# Fitting a nanobody to a helix-turn-helix protein

This site poses a problem of mixed chemistry: exposed nonpolar side chains, many on loops, lie beside arginines and glutamates. A binder has to cover the greasy surface while leaving each charged group a partner or access to water. The target is an HTH domain-containing protein from Halobacteriales, and the binder is a nanobody.

Target sequence: MSTKGPEPTVSDNELIKAIRQTSRPFATAGEVAELVDLSNWRVRQRLERLDEQNKINRSRIGGGPFIYWLDGSFSDESR

Starting nanobody: QVQLQESGGGLVQPGGSLRLSCAASGFTLSDAAMSWVRQAPGEGREWVSDILSNGSGKFYADSVKGRFTIARDNVKNTLYLLMDSLKSDDTAVYYCARLSIDESSDRITLDHWGQGTQVTVSS

Co-folded model of the target and the binder:
């Protein structure tokens, strides 16, 4: 059971901070994985859970892979 | 063949406005995510703004938020960048590009680029 091992070496807060460290207001899972030293697959699972918990947002780019962002990063007409 | 052609650049005084256009051919603009990127003389390329397909979102660099607006006209298959309150720091060649994510690397790529249009902000 992957979630019942020792405490994760990368916290949810570290994942959230990594989203802010990219050049755009959003990040791909690959960009986050590079920053926090986890596999892309592991990061996707973690970010999916954070999205399900309403801690982050996600959307597909043109039907392709997801991007991830935080409230206040999205710059549609509301900013 | 995918082609992108920018226009609308020019010389403008600080505080002025410009509208850049990017005519797209060889693909349907509303199905794509698109980007504006700029390059000042002697500098690297700087991301300016993205628009996602079919109205799913718009994103802006902090340096242009509140001054620039990205927009799309699906009938004309044309992308726009409306620039207000221009500053000397906005002087650059502006490129439109099609934004994608490389599925193997899961990284942002710009797979097609226009030839650029010059914007010069000077008094």
């Amino acid at each position: 059971m992957s979630t019942k091992g020792p405490e994760p070496t990368v916290s949810d807060n570290e994942l959230i901070k990594a989203i802010r460290q990219t050049s755009r207001p959003f990040a791909t899972a690959g960009e986050v994985a590079e920053l926090v030293d986890l596999s892309n697959w592991r990061v996707r699972q973690r970010l999916e859970r954070l999205d399900e918990q309403n801690k982050i947002n996600r959307s597909r780019i043109g039907g392709g892979p997801f991007i991830y962002w935080l409230d206040g990063s999205f710059s549609d007409e509301s900013r | 063949q995918v082609q992108l052609q920018e226009s609308g650049g020019g010389l403008v005084q600080p505080g002025g406005s410009l509208r850049l256009s990017c005519a797209a051919s060889g693909f349907t603009l509303s199905d794509a995510a698109m980007s504006w990127v700029r390059q000042a003389p002697g500098e690297g390329r700087e991301w300016v703004s993205d628009i996602l397909s079919n109205g799913s979102g718009k994103f802006y660099a902090d340096s242009v938020k509140g001054r620039f607006t990205i927009a799309r006209d699906n009938v004309k298959n044309t992308l726009y960048l409306l620039m207000d309150s221009l500053k000397s720091d906005d002087t650059a060649v502006y490129y439109c590009a099609r934004l994608s994510i490389d599925e193997s690397s899961d990284r942002i790529t710009l797979d097609h680029w226009g030839q650029g249009t010059q914007v010069t902000v000077s008094s």

All structures and binding effects here are a prediction model's presumably reasonable guesses, not measurements. Residues are numbered sequentially along each chain, without an antibody numbering scheme. Every mutation is in the nanobody, and each mutant is compared with the parent sequence, the best design so far.

## CDR3 and the flanking loops

Mutant 1. What do S56Y and I101P do? S56 in CDR2 grazes target F74, while I101 in CDR3 rests against target T28, I61 and P65.

Result: The mutant is a poorer predicted binder, with no reliable placement on the target. Proline may distort CDR3, but the tyrosine could also be responsible.

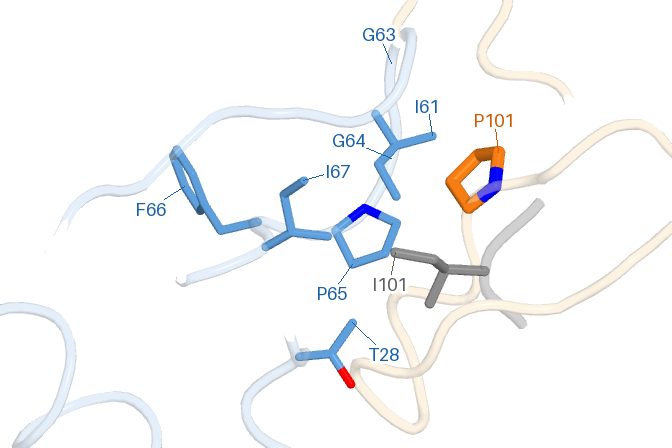
I101P beside target T28, I61, P65 and I67, with the old side chain gray, the new one orange and target residues blue. Each close-up shows one of several predicted models, with close polar atoms joined by dashes; the text follows the consensus of the predictions, so the two can differ.

Mutant 2. How do D106H and L110M fare? D106 hydrogen-bonds to target T28 and G30 and forms a salt bridge with R44; L110 only brushes target R24.

Result: The pair is disfavored by the calculation, and its binding geometry is uncertain. Losing the negative charge opposite R44 is a plausible cause.

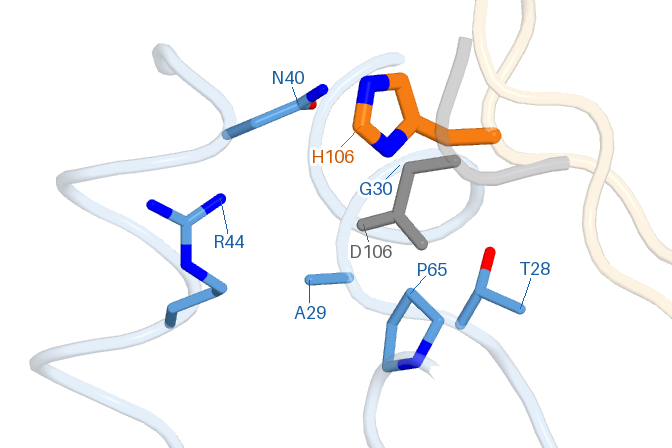
D106H with target T28, G30, N40 and R44.

Mutant 3. What follows from K58I and I108Q? K58 makes a backbone hydrogen bond with target S75 and a salt bridge with E77, while I108 lies against target R24, F26 and T28.

Result: The mutant underperforms in silico and yields no dependable complex. Polar glutamine may suit the F26 surface poorly, though the lost lysine charge could also matter.

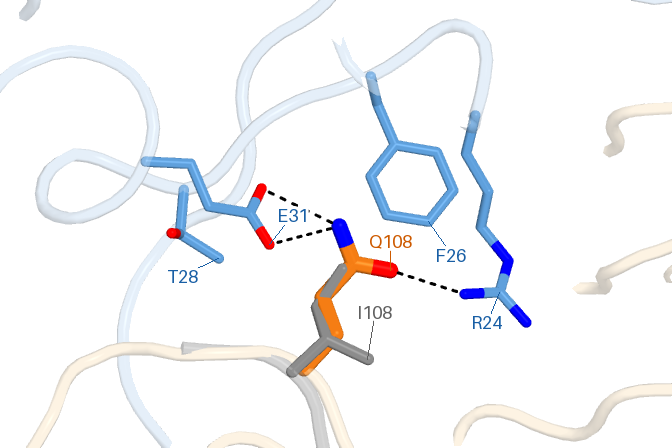
I108Q with target R24, F26, T28 and E31.

Mutant 4. Do D31Y and S105H change anything? D31 in CDR1 skims target G62, and S105 skims target G30 and N40.

Result: Predicted binding is about the same, and the parent sequence stays. Y31 finds no lasting partner and H105 only grazes G30, suggesting peripheral positions. New hydrogen bonds from D106 to target N40 and from I108 to target E31 bring no net gain.

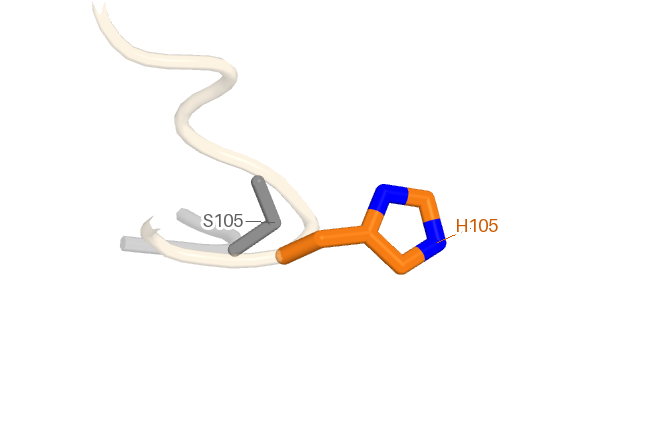
S105H, with no target residue near enough to draw.

Mutant 5. What happens with R107N and L110W, given that R107 forms a salt bridge with target E34 and L110 scarcely reaches target R24?

Result: The pair is predicted to destabilize the complex, and no clear binding mode emerges. Asparagine cannot keep the salt bridge, and tryptophan may be hard to accommodate.

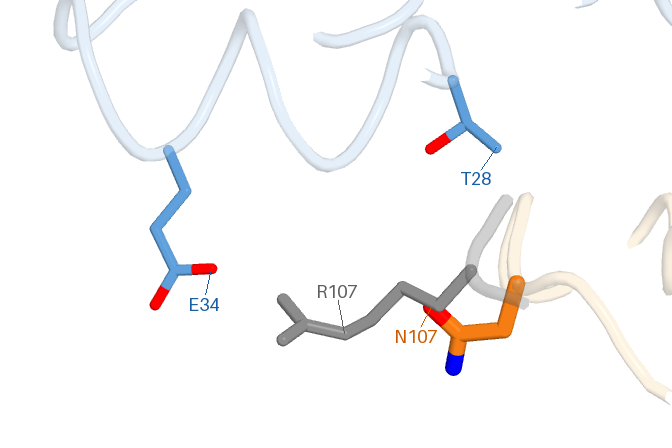
R107N with target T28 and E34.

Mutant 6. How does CDR3 respond to S100V and I108P? S100 has no regular partner on the target, whereas I108 covers target R24, F26 and T28.

Result: This mutant outperforms in silico and becomes the parent sequence. P108 sits against target F26 and E31, and V100 brushes I61. Nearby, I101 gains target I67 while D106 leaves target A29. Proline and branched valine may stiffen the loop in a suitable shape, but their contributions cannot be separated.

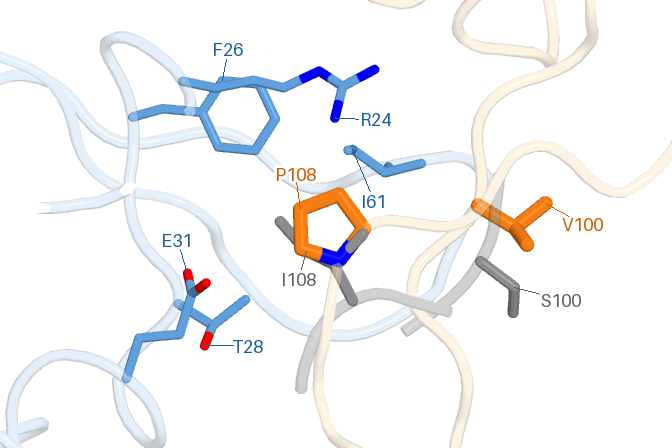
I108P and S100V with target R24, F26, T28, E31 and I61.

## The rim of the interface

Mutant 7. What comes of D31F and K58D? In the current parent sequence, D31 lightly touches target G62, and K58 only skims target F74 and D76.

Result: The calculation has no real preference, so neither mutation is kept. F31 still grazes G62, D58 has no persistent contact, and nanobody K65 now meets target F74. A positive charge at position 58 appears dispensable here.

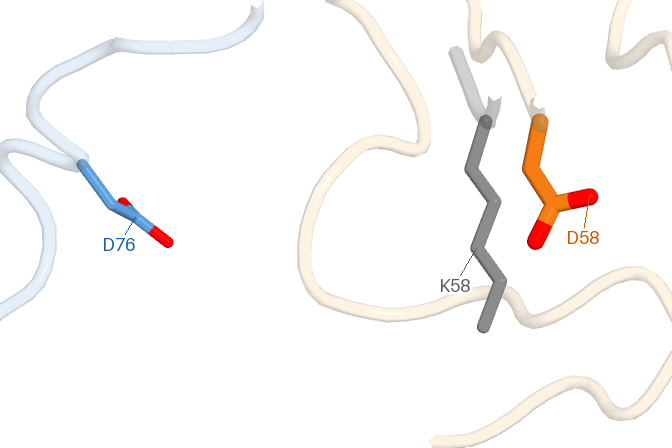
K58D with target D76.

Mutant 8. What is the effect of S56A and S105I? S56 now brushes target S59, and S105 makes no consistent contact.

Result: The mutant is a better predicted binder, and both mutations are carried forward. A56 just reaches target E77 and I105 stays unengaged, so their contacts do not explain the gain. A new hydrogen bond from R107 to the target's G30 backbone suggests an indirect effect.

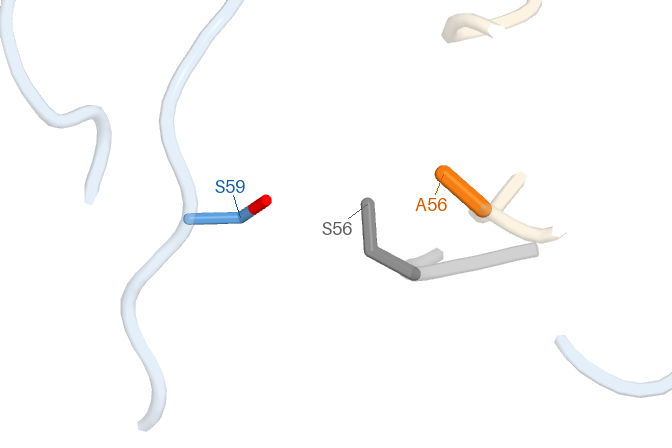
S56A with target S59.

## The charged patch and the aromatic surface

Mutant 9. What does D106L do alone? The aspartate hydrogen-bonds to target T28, G30 and N40 and pairs with the charge of R44.

Result: It is predicted to destabilize the complex. Leucine makes backbone hydrogen bonds to T28 and G30 and lies against target A29, N40 and P65, but loses the salt bridge and the N40 hydrogen bond. Nonpolar contact apparently cannot replace the carboxylate, a reading that also fits the D106H mutant.

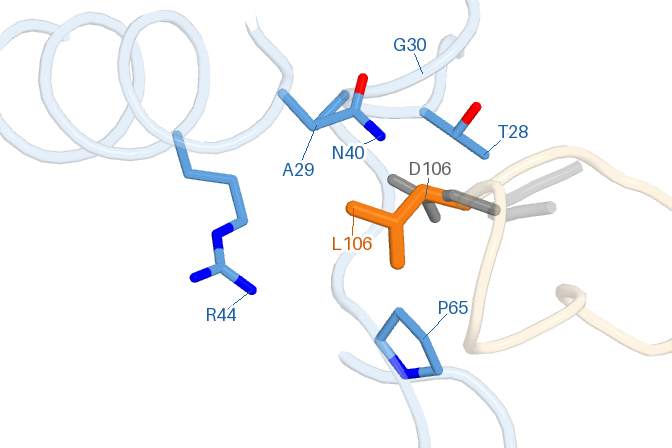
D106L with target T28, A29, G30, N40, R44 and P65.

Mutant 10. How does F59M fare, where the CDR2 phenylalanine nestles among target P25, F26, W69 and F74?

Result: Methionine is favored by the calculation and joins the parent sequence. It keeps P25, F26 and F74 but gives up W69. Meanwhile L52 gains target F74 and L99 loses target I61. A flexible nonpolar chain may fit between these rings more easily than a rigid phenyl group.

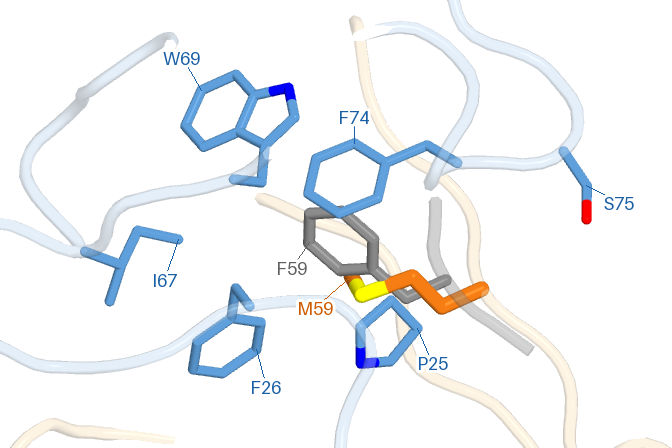
F59M with target P25, F26, W69 and F74.

Mutant 11. What about L99E, at a CDR3 leucine that leans on target F26?

Result: The mutant is a far poorer predicted binder and cannot be placed with confidence. Burying a carboxylate beside an aromatic ring probably costs hydration with little in return.

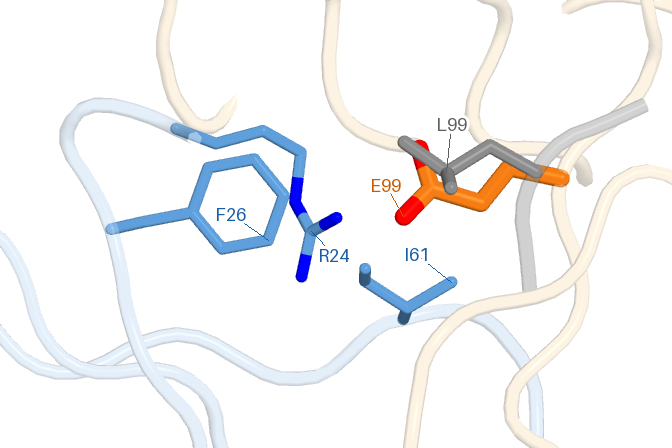
L99E with target R24, F26 and I61.

Mutant 12. What do K58F and P108R do together? K58 again shares a backbone hydrogen bond with target S75, and P108 contacts target F26, T28 and E31.

Result: They are strongly disfavored by the calculation, and the nanobody shifts on the target. F58 has no stable contact, R108 retains only T28, and D50 no longer rests against target R24. A long cation near R24 may be disruptive, although K58F could share the blame.

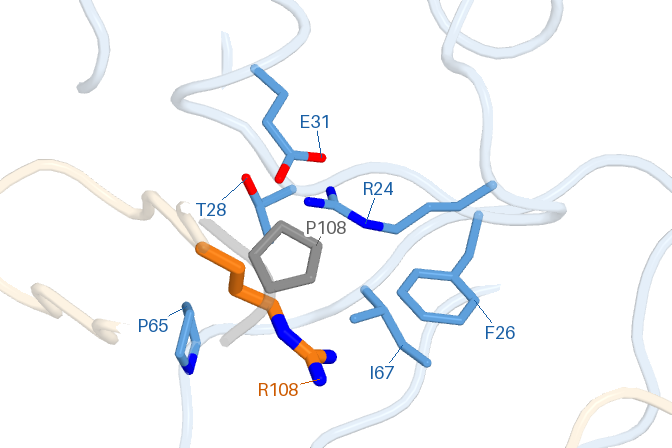
P108R with target R24, F26, T28 and E31.

## Where CDR2 and CDR3 meet the target

Mutant 13. How do L52I and A56Y behave? L52 lies against target F74, and A56 grazes target D76 and E77.

Result: The mutant underperforms badly in silico. I52 keeps F74 and Y56 meets target S59, so the contacts offer little explanation. Both mutants carrying Y56 lose ground, hinting at a size limit, but neither isolates it.

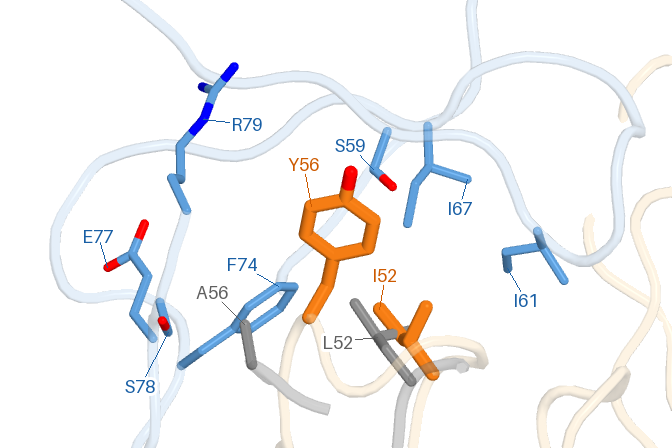
L52I and A56Y with target S59, I61, F74 and E77.

Mutant 14. What follows from I101L and R107E? I101 spans target T28, I61, P65 and I67. R107 hydrogen-bonds to target G30, lies along E31 and forms a salt bridge with E34.

Result: The pair is predicted to destabilize the complex greatly, leaving no trustworthy arrangement. Repulsion between E107 and the target's glutamates is a likely cause, and altered branching at position 101 may contribute.

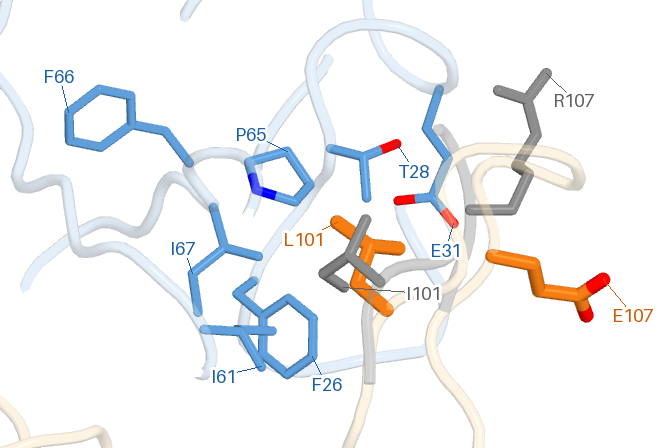
I101L and R107E with target T28, E31, I61, P65 and I67.

Mutant 15. What does G57I do to a CDR2 glycine that only just reaches target F74?

Result: It gives a poorer predicted binder. I57 settles against F74 while L52 loses that contact. The new side chain may displace its neighbor, or the turn may need glycine's backbone freedom.

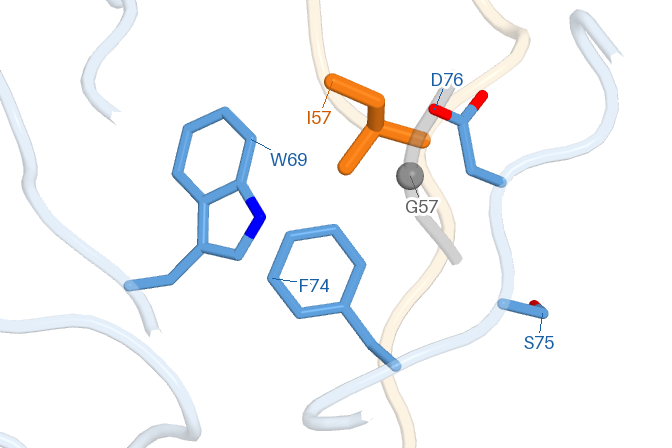
G57I with target W69, F74, S75 and D76.

Mutant 16. Do N54G and S104Y matter, when N54 merely brushes target S59 and S104 has no lasting target contact?

Result: Together they are predicted to stabilize the complex, and the mutant becomes the parent sequence. Neither new residue engages the target consistently, so direct contacts do not account for this. Glycine might ease the CDR2 turn.

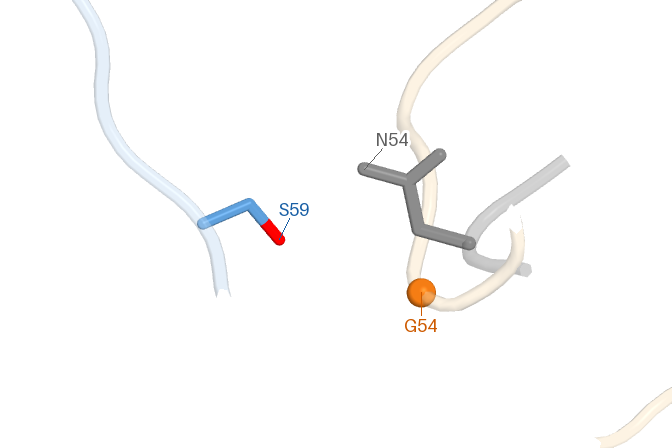
N54G with target S59.

Mutant 17. How do I101A and R107Q fare? I101 still covers target T28, I61, P65 and I67, and R107 still engages target G30, E31 and E34.

Result: The mutant underperforms by a wide margin in silico, with no convincing bound structure. Alanine removes nonpolar bulk and glutamine removes the charge facing E34; either loss could be responsible.

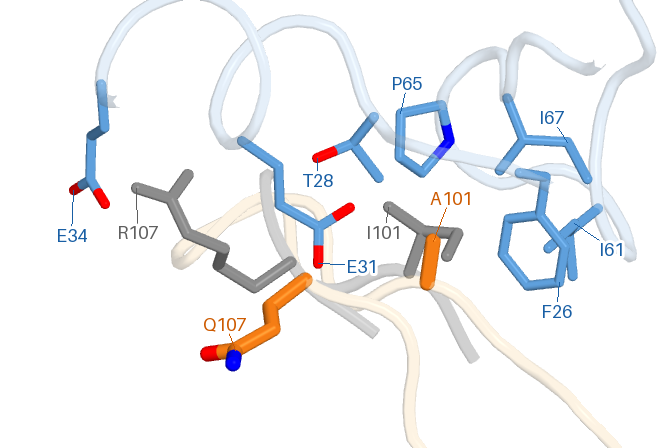
I101A and R107Q with target T28, E31, E34, I61, P65 and I67.

Mutant 18. What is the effect of D50Y, where the CDR2 aspartate forms a salt bridge with target R24?

Result: Tyrosine is heavily disfavored by the calculation. It contacts target R24, P25 and F26, and its neighbors rearrange: W47 trades target R24 for a hydrogen bond to S23, and L52 moves from target I61 to I67. The added contacts seemingly cannot repay the lost charge pairing.

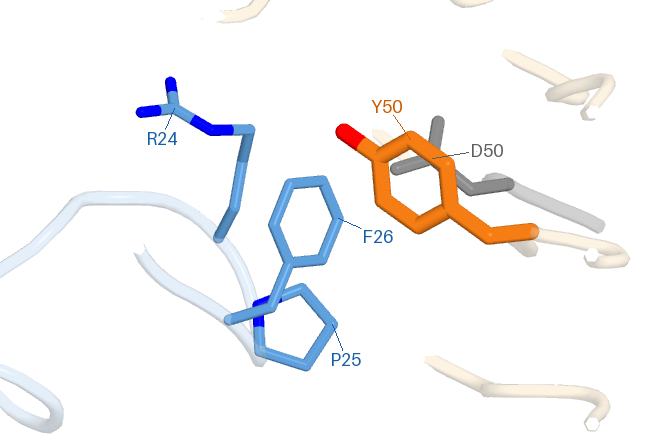
D50Y with target R24, P25 and F26.

## The interface as a whole

The best design is mutant 16, which carries N54G, S56A, F59M, S100V, S104Y, S105I and I108P. It is a far better predicted binder than the starting nanobody, although confidence in its modelled interface is only moderate.

Final sequence: QVQLQESGGGLVQPGGSLRLSCAASGFTLSDAAMSWVRQAPGEGREWVSDILSGGAGKMYADSVKGRFTIARDNVKNTLYLLMDSLKSDDTAVYYCARLVIDEYIDRPTLDHWGQGTQVTVSS

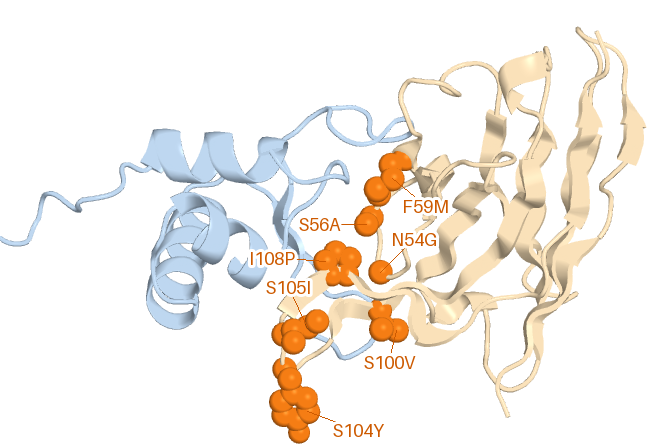
The final complex, with the target pale blue, the nanobody pale orange and side chains that differ from the start as orange spheres.

The predictions favor a binder that answers the target's charges. Aspartates at nanobody positions 50 and 106 face target R24 and R44, and single mutations support keeping each. Arginine at 107 faces target E34, though its support comes only from double mutants.

Against the nonpolar surface, the predictions favor moderately sized hydrophobic residues: methionine at 59 for target P25, F26 and F74, and leucine at 99. Double mutants also point to isoleucine at 101 for target I61, P65 and I67, and to proline at 108, introduced with valine at 100, for target F26. Nanobody W47, L52 and Y60 add further contacts in the final model.

Positions 31, 104 and 105 appear to tolerate larger side chains, whereas small residues seem preferable at 57 and probably 56. The calculations argue against trading a salt bridge at 50 or 106 for hydrophobic bulk, placing a charge beside target F26, or crowding the CDR2 turn.